Substitutions in an antibody Fv against late control gene D protein

Our target is the late control gene D protein (GPD) from Rhodanobacteraceae.

Here is its sequence: MKLQIEGQSLRVRIGEVELASLLVGQPVVSHTRFTHDMSLSCTLRAVAGAAARFSGPAVAWTIDLPEDSLRAYAATLPSRDGLTFVLESGEGEPLELLFDVDVRDSVRHRRAK

And here is the starting Fv, numbered sequentially along each chain: VH: QVQLQESGPGLVKPSETLSLTCTVSGFSVSFFRLHWVRQAPGKGLEWLGVIDQDKDTYYNTPFTSRLTISVDTSKNQFSLKLSSVTAADTAVYYCARSEVDALAHWGQGTLVTVSS VL: EIVLTQSPDFQSVTPKEKVTITCRASQSIGGYLHWYQQKPDQSPKLLIKHASSLESGIPSRFSGSGSGTDFTLTINSLEAEDAATYYCQQSYSDLSTFGQGTKLEIK

Backbone model:
Amino acid sequence: MKLQIEGQSLRVRIGEVELASLLVGQPVVSHTRFTHDMSLSCTLRAVAGAAARFSGPAVAWTIDLPEDSLRAYAATLPSRDGLTFVLESGEGEPLELLFDVDVRDSVRHRRAK
Amino acid sequence: QVQLQESGPGLVKPSETLSLTCTVSGFSVSFFRLHWVRQAPGKGLEWLGVIDQDKDTYYNTPFTSRLTISVDTSKNQFSLKLSSVTAADTAVYYCARSEVDALAHWGQGTLVTVSS
Amino acid sequence: EIVLTQSPDFQSVTPKEKVTITCRASQSIGGYLHWYQQKPDQSPKLLIKHASSLESGIPSRFSGSGSGTDFTLTINSLEAEDAATYYCQQSYSDLSTFGQGTKLEIK
């Protein structure tokens, strides 16, 4: 799992193995230890419904992605673009959540050559 | 609300560099694949190139030596430079954003004329 | 380079009739083909993505089919507002290409 943050934009990139786990209902987790006393975990889940969600405390993120959207997207792989969700973040600017599967990994996984 | 708008000089002299800017709103240029497409008067659409989320560029073969696509994240803009222009480069130029490989969002286009 | 050849280049059509436009790729592109409509003095508008998926807000009279090298755009009951130029575009390659276009006019 690769995470990129810029202002109110959060991009999450995974590989085909991680996507396969999501699509069978298994969470995908990334852990980063910054210091002895500080770490971040980020958990991706495929969920029912049409809305993506971001939740959890500052050091333990949970990102819920609509299962139907993930399955439709997976059917188009390899794709160079991903999914985009706009999430409310209180009274300020919304969080733009971007999700994609690494196109190079998809090409190796899905295209015979 | 996703919006793209082309801007730049409408007239460029032969052999000079055509320079255009696409100003966007409703999204960050850093996180999307961003395309340039042109259309000569009375002609079809011609794909020029793209800059991806990792800032790698892919240019249509005839343009590989003349075309530069770049991003300015501080201004939320991306740009096109086409060097050594001729009358054959006269066209309406569009910026566009793709979604799942399809060009879902387009600017309104800007006409650039290459003339002495 | 992947060349997309559309047929016909031009067609004069009667309202309420069925219209078909074809796009043939010079090599297999799987389902990585998209259709656009362009009206005079307007930007192109995405109609169909990935050969057959109708874009949100596009009337259901538009449909797409095909895979590999042969693709079809169908307008099942032509409306006067459908007079436009139609383009196919492939995204299979890192270097995308458009077809030459098909112009539809109303008789």

Every structure and every change in binding described here comes from calculation, not from measurement.

We begin with p.Asp101Thr in CDR3 of VH, and computed binding goes down sharply. In the parent, meaning the best design so far, this aspartate hydrogen bonds to target Ser79 and to the backbone of target Arg80. The variant cannot be placed reliably, but a neutral, branched threonine is probably a poor replacement for a carboxylate against this loop.

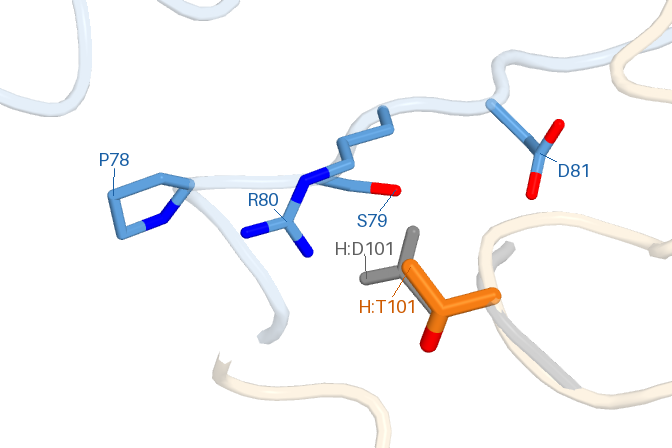
VH p.Asp101Thr, overlaid on the parent's pose, with the old side chain gray, the new one orange, and target Pro78, Ser79, Arg80 and Asp81 blue. Throughout, dashed lines are the polar contacts of just the one model drawn; the description keeps to bonds found in a majority of the models.

Nearby, VH p.Glu99Arg is strongly disfavored by the calculation. The glutamate only grazes target Asp81, and the arginine variant has no dependable pose, so the contacts do not explain the loss.

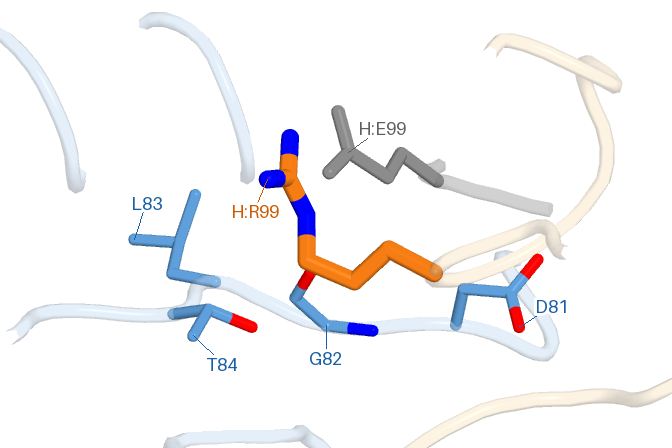
VH p.Glu99Arg, overlaid on the parent's pose, beside target Asp81 through Thr84.

The next trial, VH p.Ser98Gly, is predicted to be highly deleterious. The serine hydrogen bonds to target Asp81, and with glycine the binding arrangement becomes uncertain. Glycine has no hydroxyl to offer that carboxylate, and it may also loosen the loop.

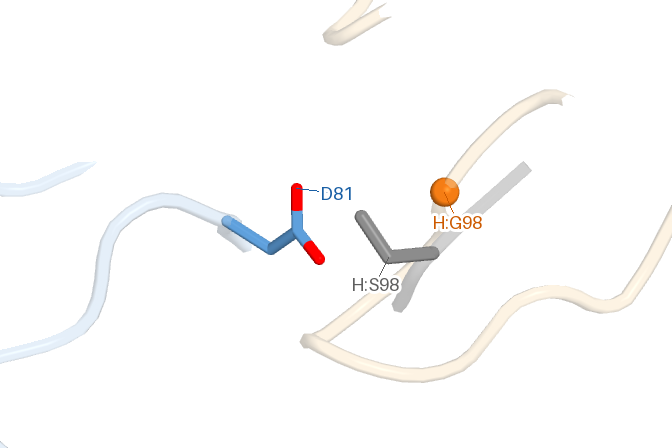
VH p.Ser98Gly and target Asp81.

Turning to VL, p.Ser93Trp in CDR3 greatly reduces predicted binding. The serine makes only glancing contact with target Arg80, so there is little interaction to lose. Perhaps an indole is too bulky here, though we have no trustworthy model of the variant to show it.

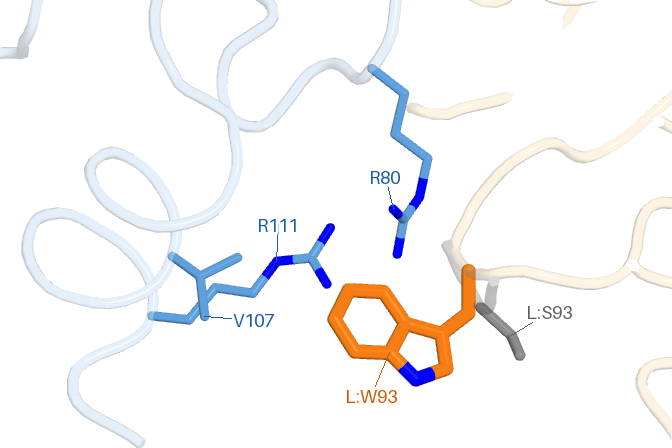
VL p.Ser93Trp with target Arg80, Val107 and Arg111.

In CDR1 of VL, p.Tyr32Leu is expected to reduce affinity substantially. The tyrosine rests against target Pro78 and hydrogen bonds to the target backbone at Thr76, Leu77 and Pro78. No clear pose emerges with leucine, plausibly because it supplies neither the flat ring nor the hydroxyl.

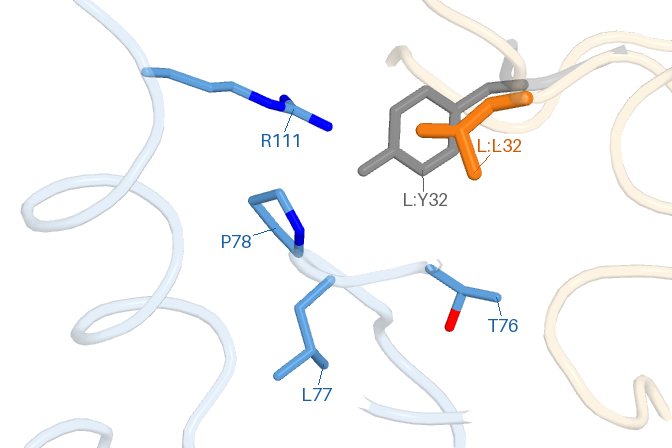
VL p.Tyr32Leu, overlaid on the parent's pose, near target Thr76, Leu77, Pro78 and Arg111.

With p.Ser30Arg in CDR1 of VH, predicted binding is essentially unchanged. The serine's hydrogen bond to target Glu6 becomes a salt bridge, and the arginine also hydrogen bonds to target Ser9. Why no gain? The cost of desolvating and ordering a long, charged side chain may cancel the benefit. The starting design remains the parent.

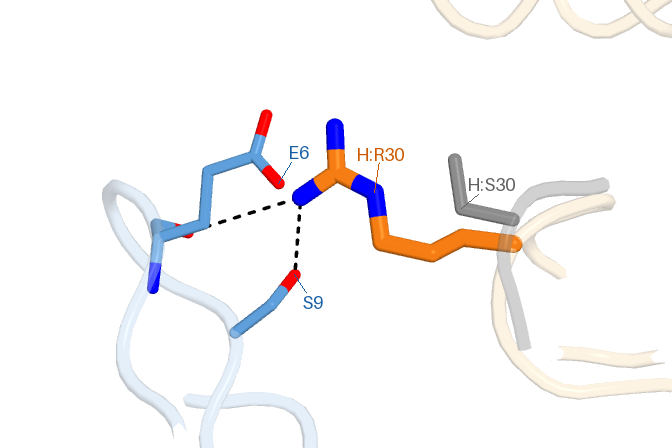
VH p.Ser30Arg with target Glu6 and Ser9, the parent overlaid on the variant's pose.

Back in CDR3 of VL, p.Ser91Tyr is disfavored by the calculation. The serine hydrogen bonds to target Arg80 through its own backbone, which tyrosine could do in principle. The variant's placement is uncertain, but a large ring might push that backbone out of position.

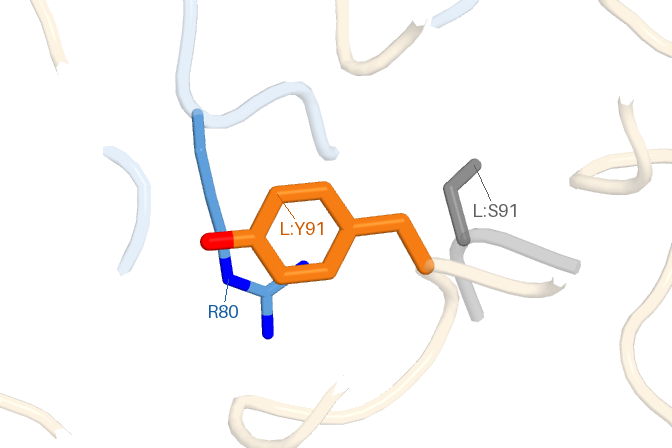
VL p.Ser91Tyr and target Arg80.

Now take p.Asp54Glu in CDR2 of VH: computed binding goes up. The aspartate forms salt bridges with target Arg11 and Arg13, while the glutamate pairs with Arg13 alone. Elsewhere, VH Val100 gains contact with target Tyr73, VL Tyr32 loses its bond to target Leu77, and VL Tyr92 leaves target Arg111. The extra methylene may let the charges meet more comfortably as the Fv settles. This variant becomes the parent.

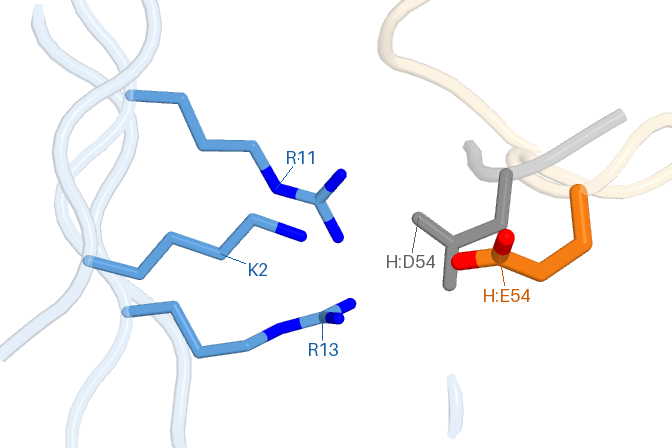
VH p.Asp54Glu with target Lys2, Arg11 and Arg13.

One residue along, VH p.Lys55Gly is predicted to be neutral. That fits the model, where neither lysine nor glycine has a lasting contact with the target. The lysine stays.

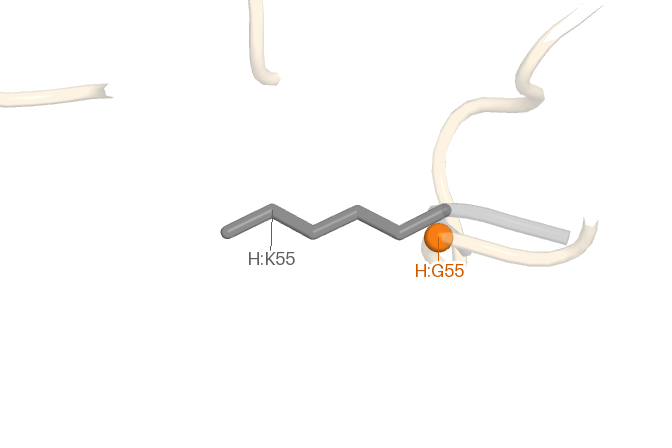
VH p.Lys55Gly, with no target residue close enough to draw.

Returning to CDR1 of VH, p.Ser28Asp sends computed binding far down. The serine lies against target Glu6 and hydrogen bonds to it. Aspartate yields no reliable complex, and a likely reason is repulsion between its carboxylate and that of Glu6.

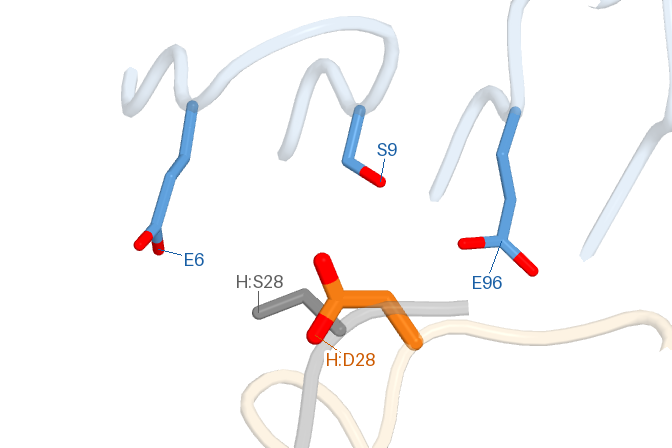
VH p.Ser28Asp with target Glu6, Ser9 and Glu96.

At the same position, VH p.Ser28Thr is expected to enhance affinity. Threonine still lies against target Glu6, now hydrogen bonding to its backbone and also to target Ser9. This spot seems to suit a neutral hydroxyl, and the added methyl may help orient it. We carry Thr28 forward along with Glu54.

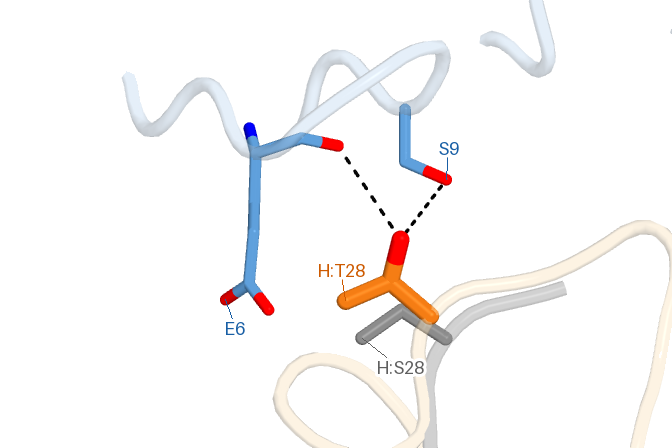
VH p.Ser28Thr with target Glu6 and Ser9.

On this parent, VH p.Arg33Thr is heavily disfavored by the calculation. The arginine forms a salt bridge with target Asp81 and lies against target Arg80, despite their like charges. Threonine merely touches Asp81, and although some contacts appear elsewhere, VH Gln53, VL Ser91 and VL Tyr92 all lose their hydrogen bonds with target Arg80. So the binder's arginine may hold this whole target loop in register.

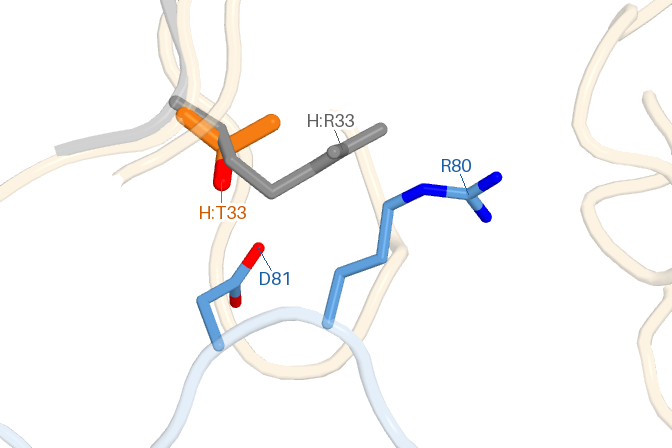
VH p.Arg33Thr with target Arg80 and Asp81.

A larger replacement, VH p.Arg33Trp, also leaves predicted binding much reduced. Tryptophan cannot form the salt bridge to target Asp81, and the variant finds no convincing pose. Together, these substitutions suggest that the position needs positive charge and reach, and that bulk will not stand in for them.

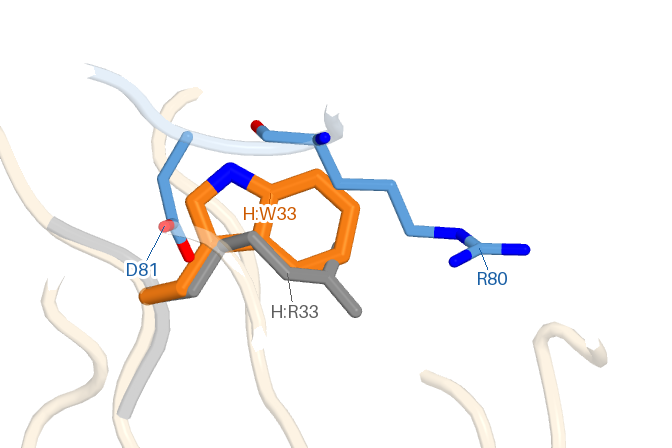
VH p.Arg33Trp, overlaid on the parent's pose, beside target Arg80 and Asp81.

Next comes VH p.Glu99Ala, which is predicted to be strongly deleterious. In the current parent, the glutamate touches target Thr84 and hydrogen bonds to it, whereas alanine only brushes target Asp81 and Gly82. The site may need a long hydrogen bond acceptor, which would also fit the earlier result with arginine.

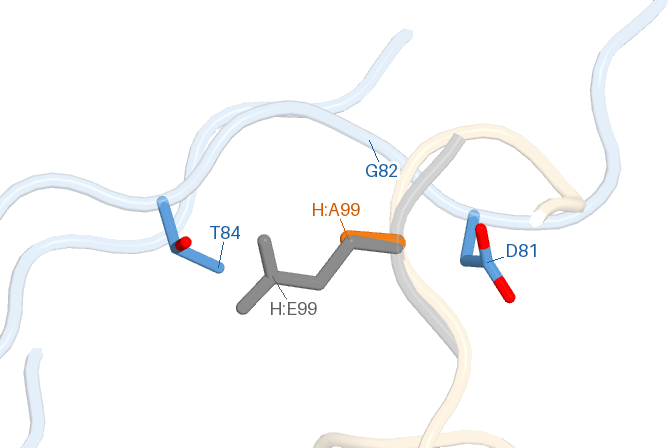
VH p.Glu99Ala with target Asp81, Gly82 and Thr84.

For VH p.Phe31Gln, computed binding falls steeply. The phenylalanine spreads across target Gln4, Ile5, Glu6, Ser9 and Arg11, but glutamine contacts only target Leu98. VH Thr28 also loses its bond to target Ser9, and VH Val100 its hold on target Tyr73 and Asp81. Notice that these strands carry many polar residues and still appear to prefer a broad, flat ring to a flexible amide.

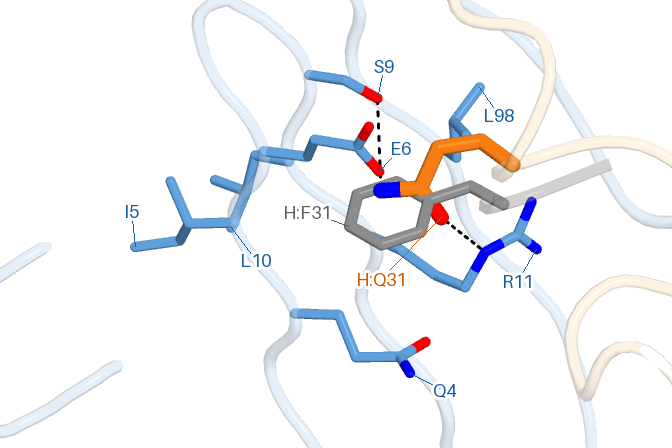
VH p.Phe31Gln among target Gln4, Ile5, Glu6, Ser9, Arg11 and Leu98.

We now meet VL p.Tyr32Leu on the current parent, and predicted binding is reduced. Here the tyrosine sits on target Pro78 and hydrogen bonds to target Arg111 and to the target backbone at Thr76 and Pro78. Leucine keeps no stable contact, and some VH packing is lost as well, suggesting that the tyrosine helps seat the whole Fv.

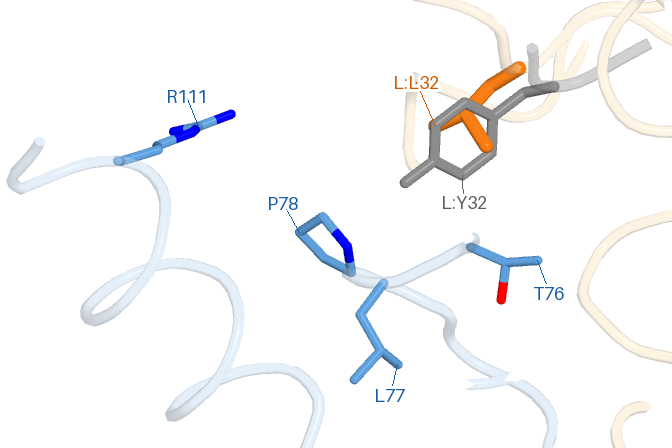
VL p.Tyr32Leu with target Thr76, Leu77, Pro78 and Arg111.

VH p.Glu54Asp restores the original residue, and computed binding goes down. The salt bridge to target Arg13 disappears, leaving the aspartate in faint contact with target Arg104. Aspartate did reach Arg13 in the starting design, so glutamate's advantage in both settings is probably a matter of better geometry. Glu54 stays.

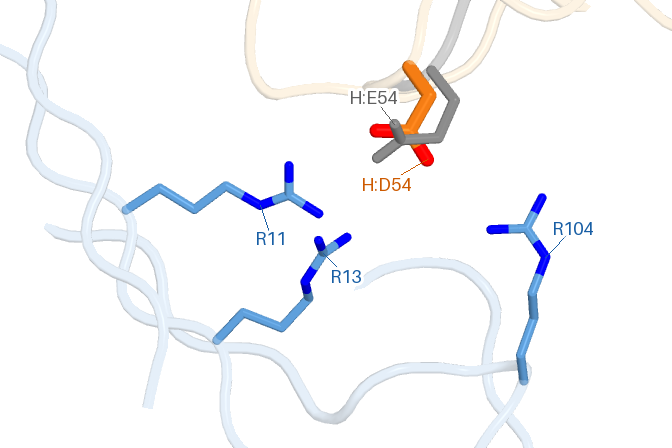
VH p.Glu54Asp with target Arg11, Arg13 and Arg104.

In CDR1 of VH, p.Phe32His is favored by the calculation. Histidine keeps the phenylalanine's packing against target Thr84 and Leu98 and adds a hydrogen bond to target Glu96, while VH Glu99 gains a bond to the backbone of target Thr84. A ring with a polar edge seems well suited to a place where a leucine and a carboxylate sit together. We keep this substitution.

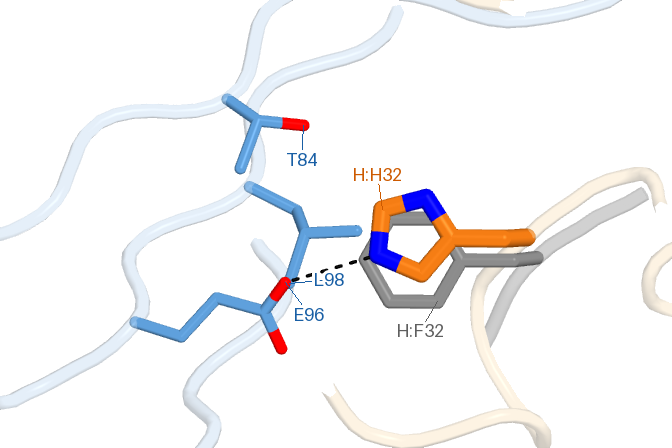
VH p.Phe32His with target Thr84, Glu96 and Leu98.

The best design overall therefore carries VH p.Ser28Thr, p.Phe32His and p.Asp54Glu, with VL unchanged, and its predicted binding is greatly improved over the start.

Here is its sequence: VH: QVQLQESGPGLVKPSETLSLTCTVSGFTVSFHRLHWVRQAPGKGLEWLGVIDQEKDTYYNTPFTSRLTISVDTSKNQFSLKLSSVTAADTAVYYCARSEVDALAHWGQGTLVTVSS VL: EIVLTQSPDFQSVTPKEKVTITCRASQSIGGYLHWYQQKPDQSPKLLIKHASSLESGIPSRFSGSGSGTDFTLTINSLEAEDAATYYCQQSYSDLSTFGQGTKLEIK

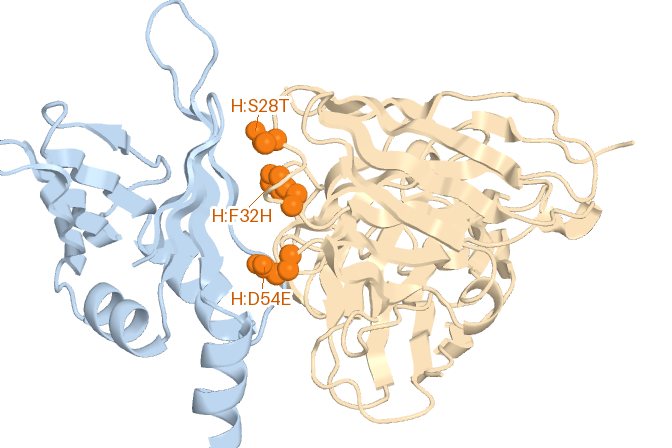
The final complex, with the target pale blue, the binder pale orange, and the side chains that differ from the start as orange spheres.

So what does this target want from a binder? Around its loop from Pro78 to Asp81, the predictions favor closely matched polar partners: a long, positive arginine at VH 33 and a small hydroxyl at VH 98 for target Asp81, an aspartate at VH 101 for target Ser79 and the adjoining backbone, and a tyrosine at VL 32 for target Pro78.

Along the target's strands, they favor a threonine at VH 28 beside Glu6 and Ser9, a broad aromatic ring at VH 31, and a ring at VH 32 that can hydrogen bond to Glu96. Glutamate is preferred both at VH 54, facing target Arg13, and at VH 99, facing target Thr84.

VH 30 and VH 55 each tolerate the one substitution tried, without gain. What the predictions advise against is placing a negative charge at VH 28, putting bulky aromatics at VL 91 or VL 93, giving up the ring at VH 31, or removing the polar groups that hold the target's loop.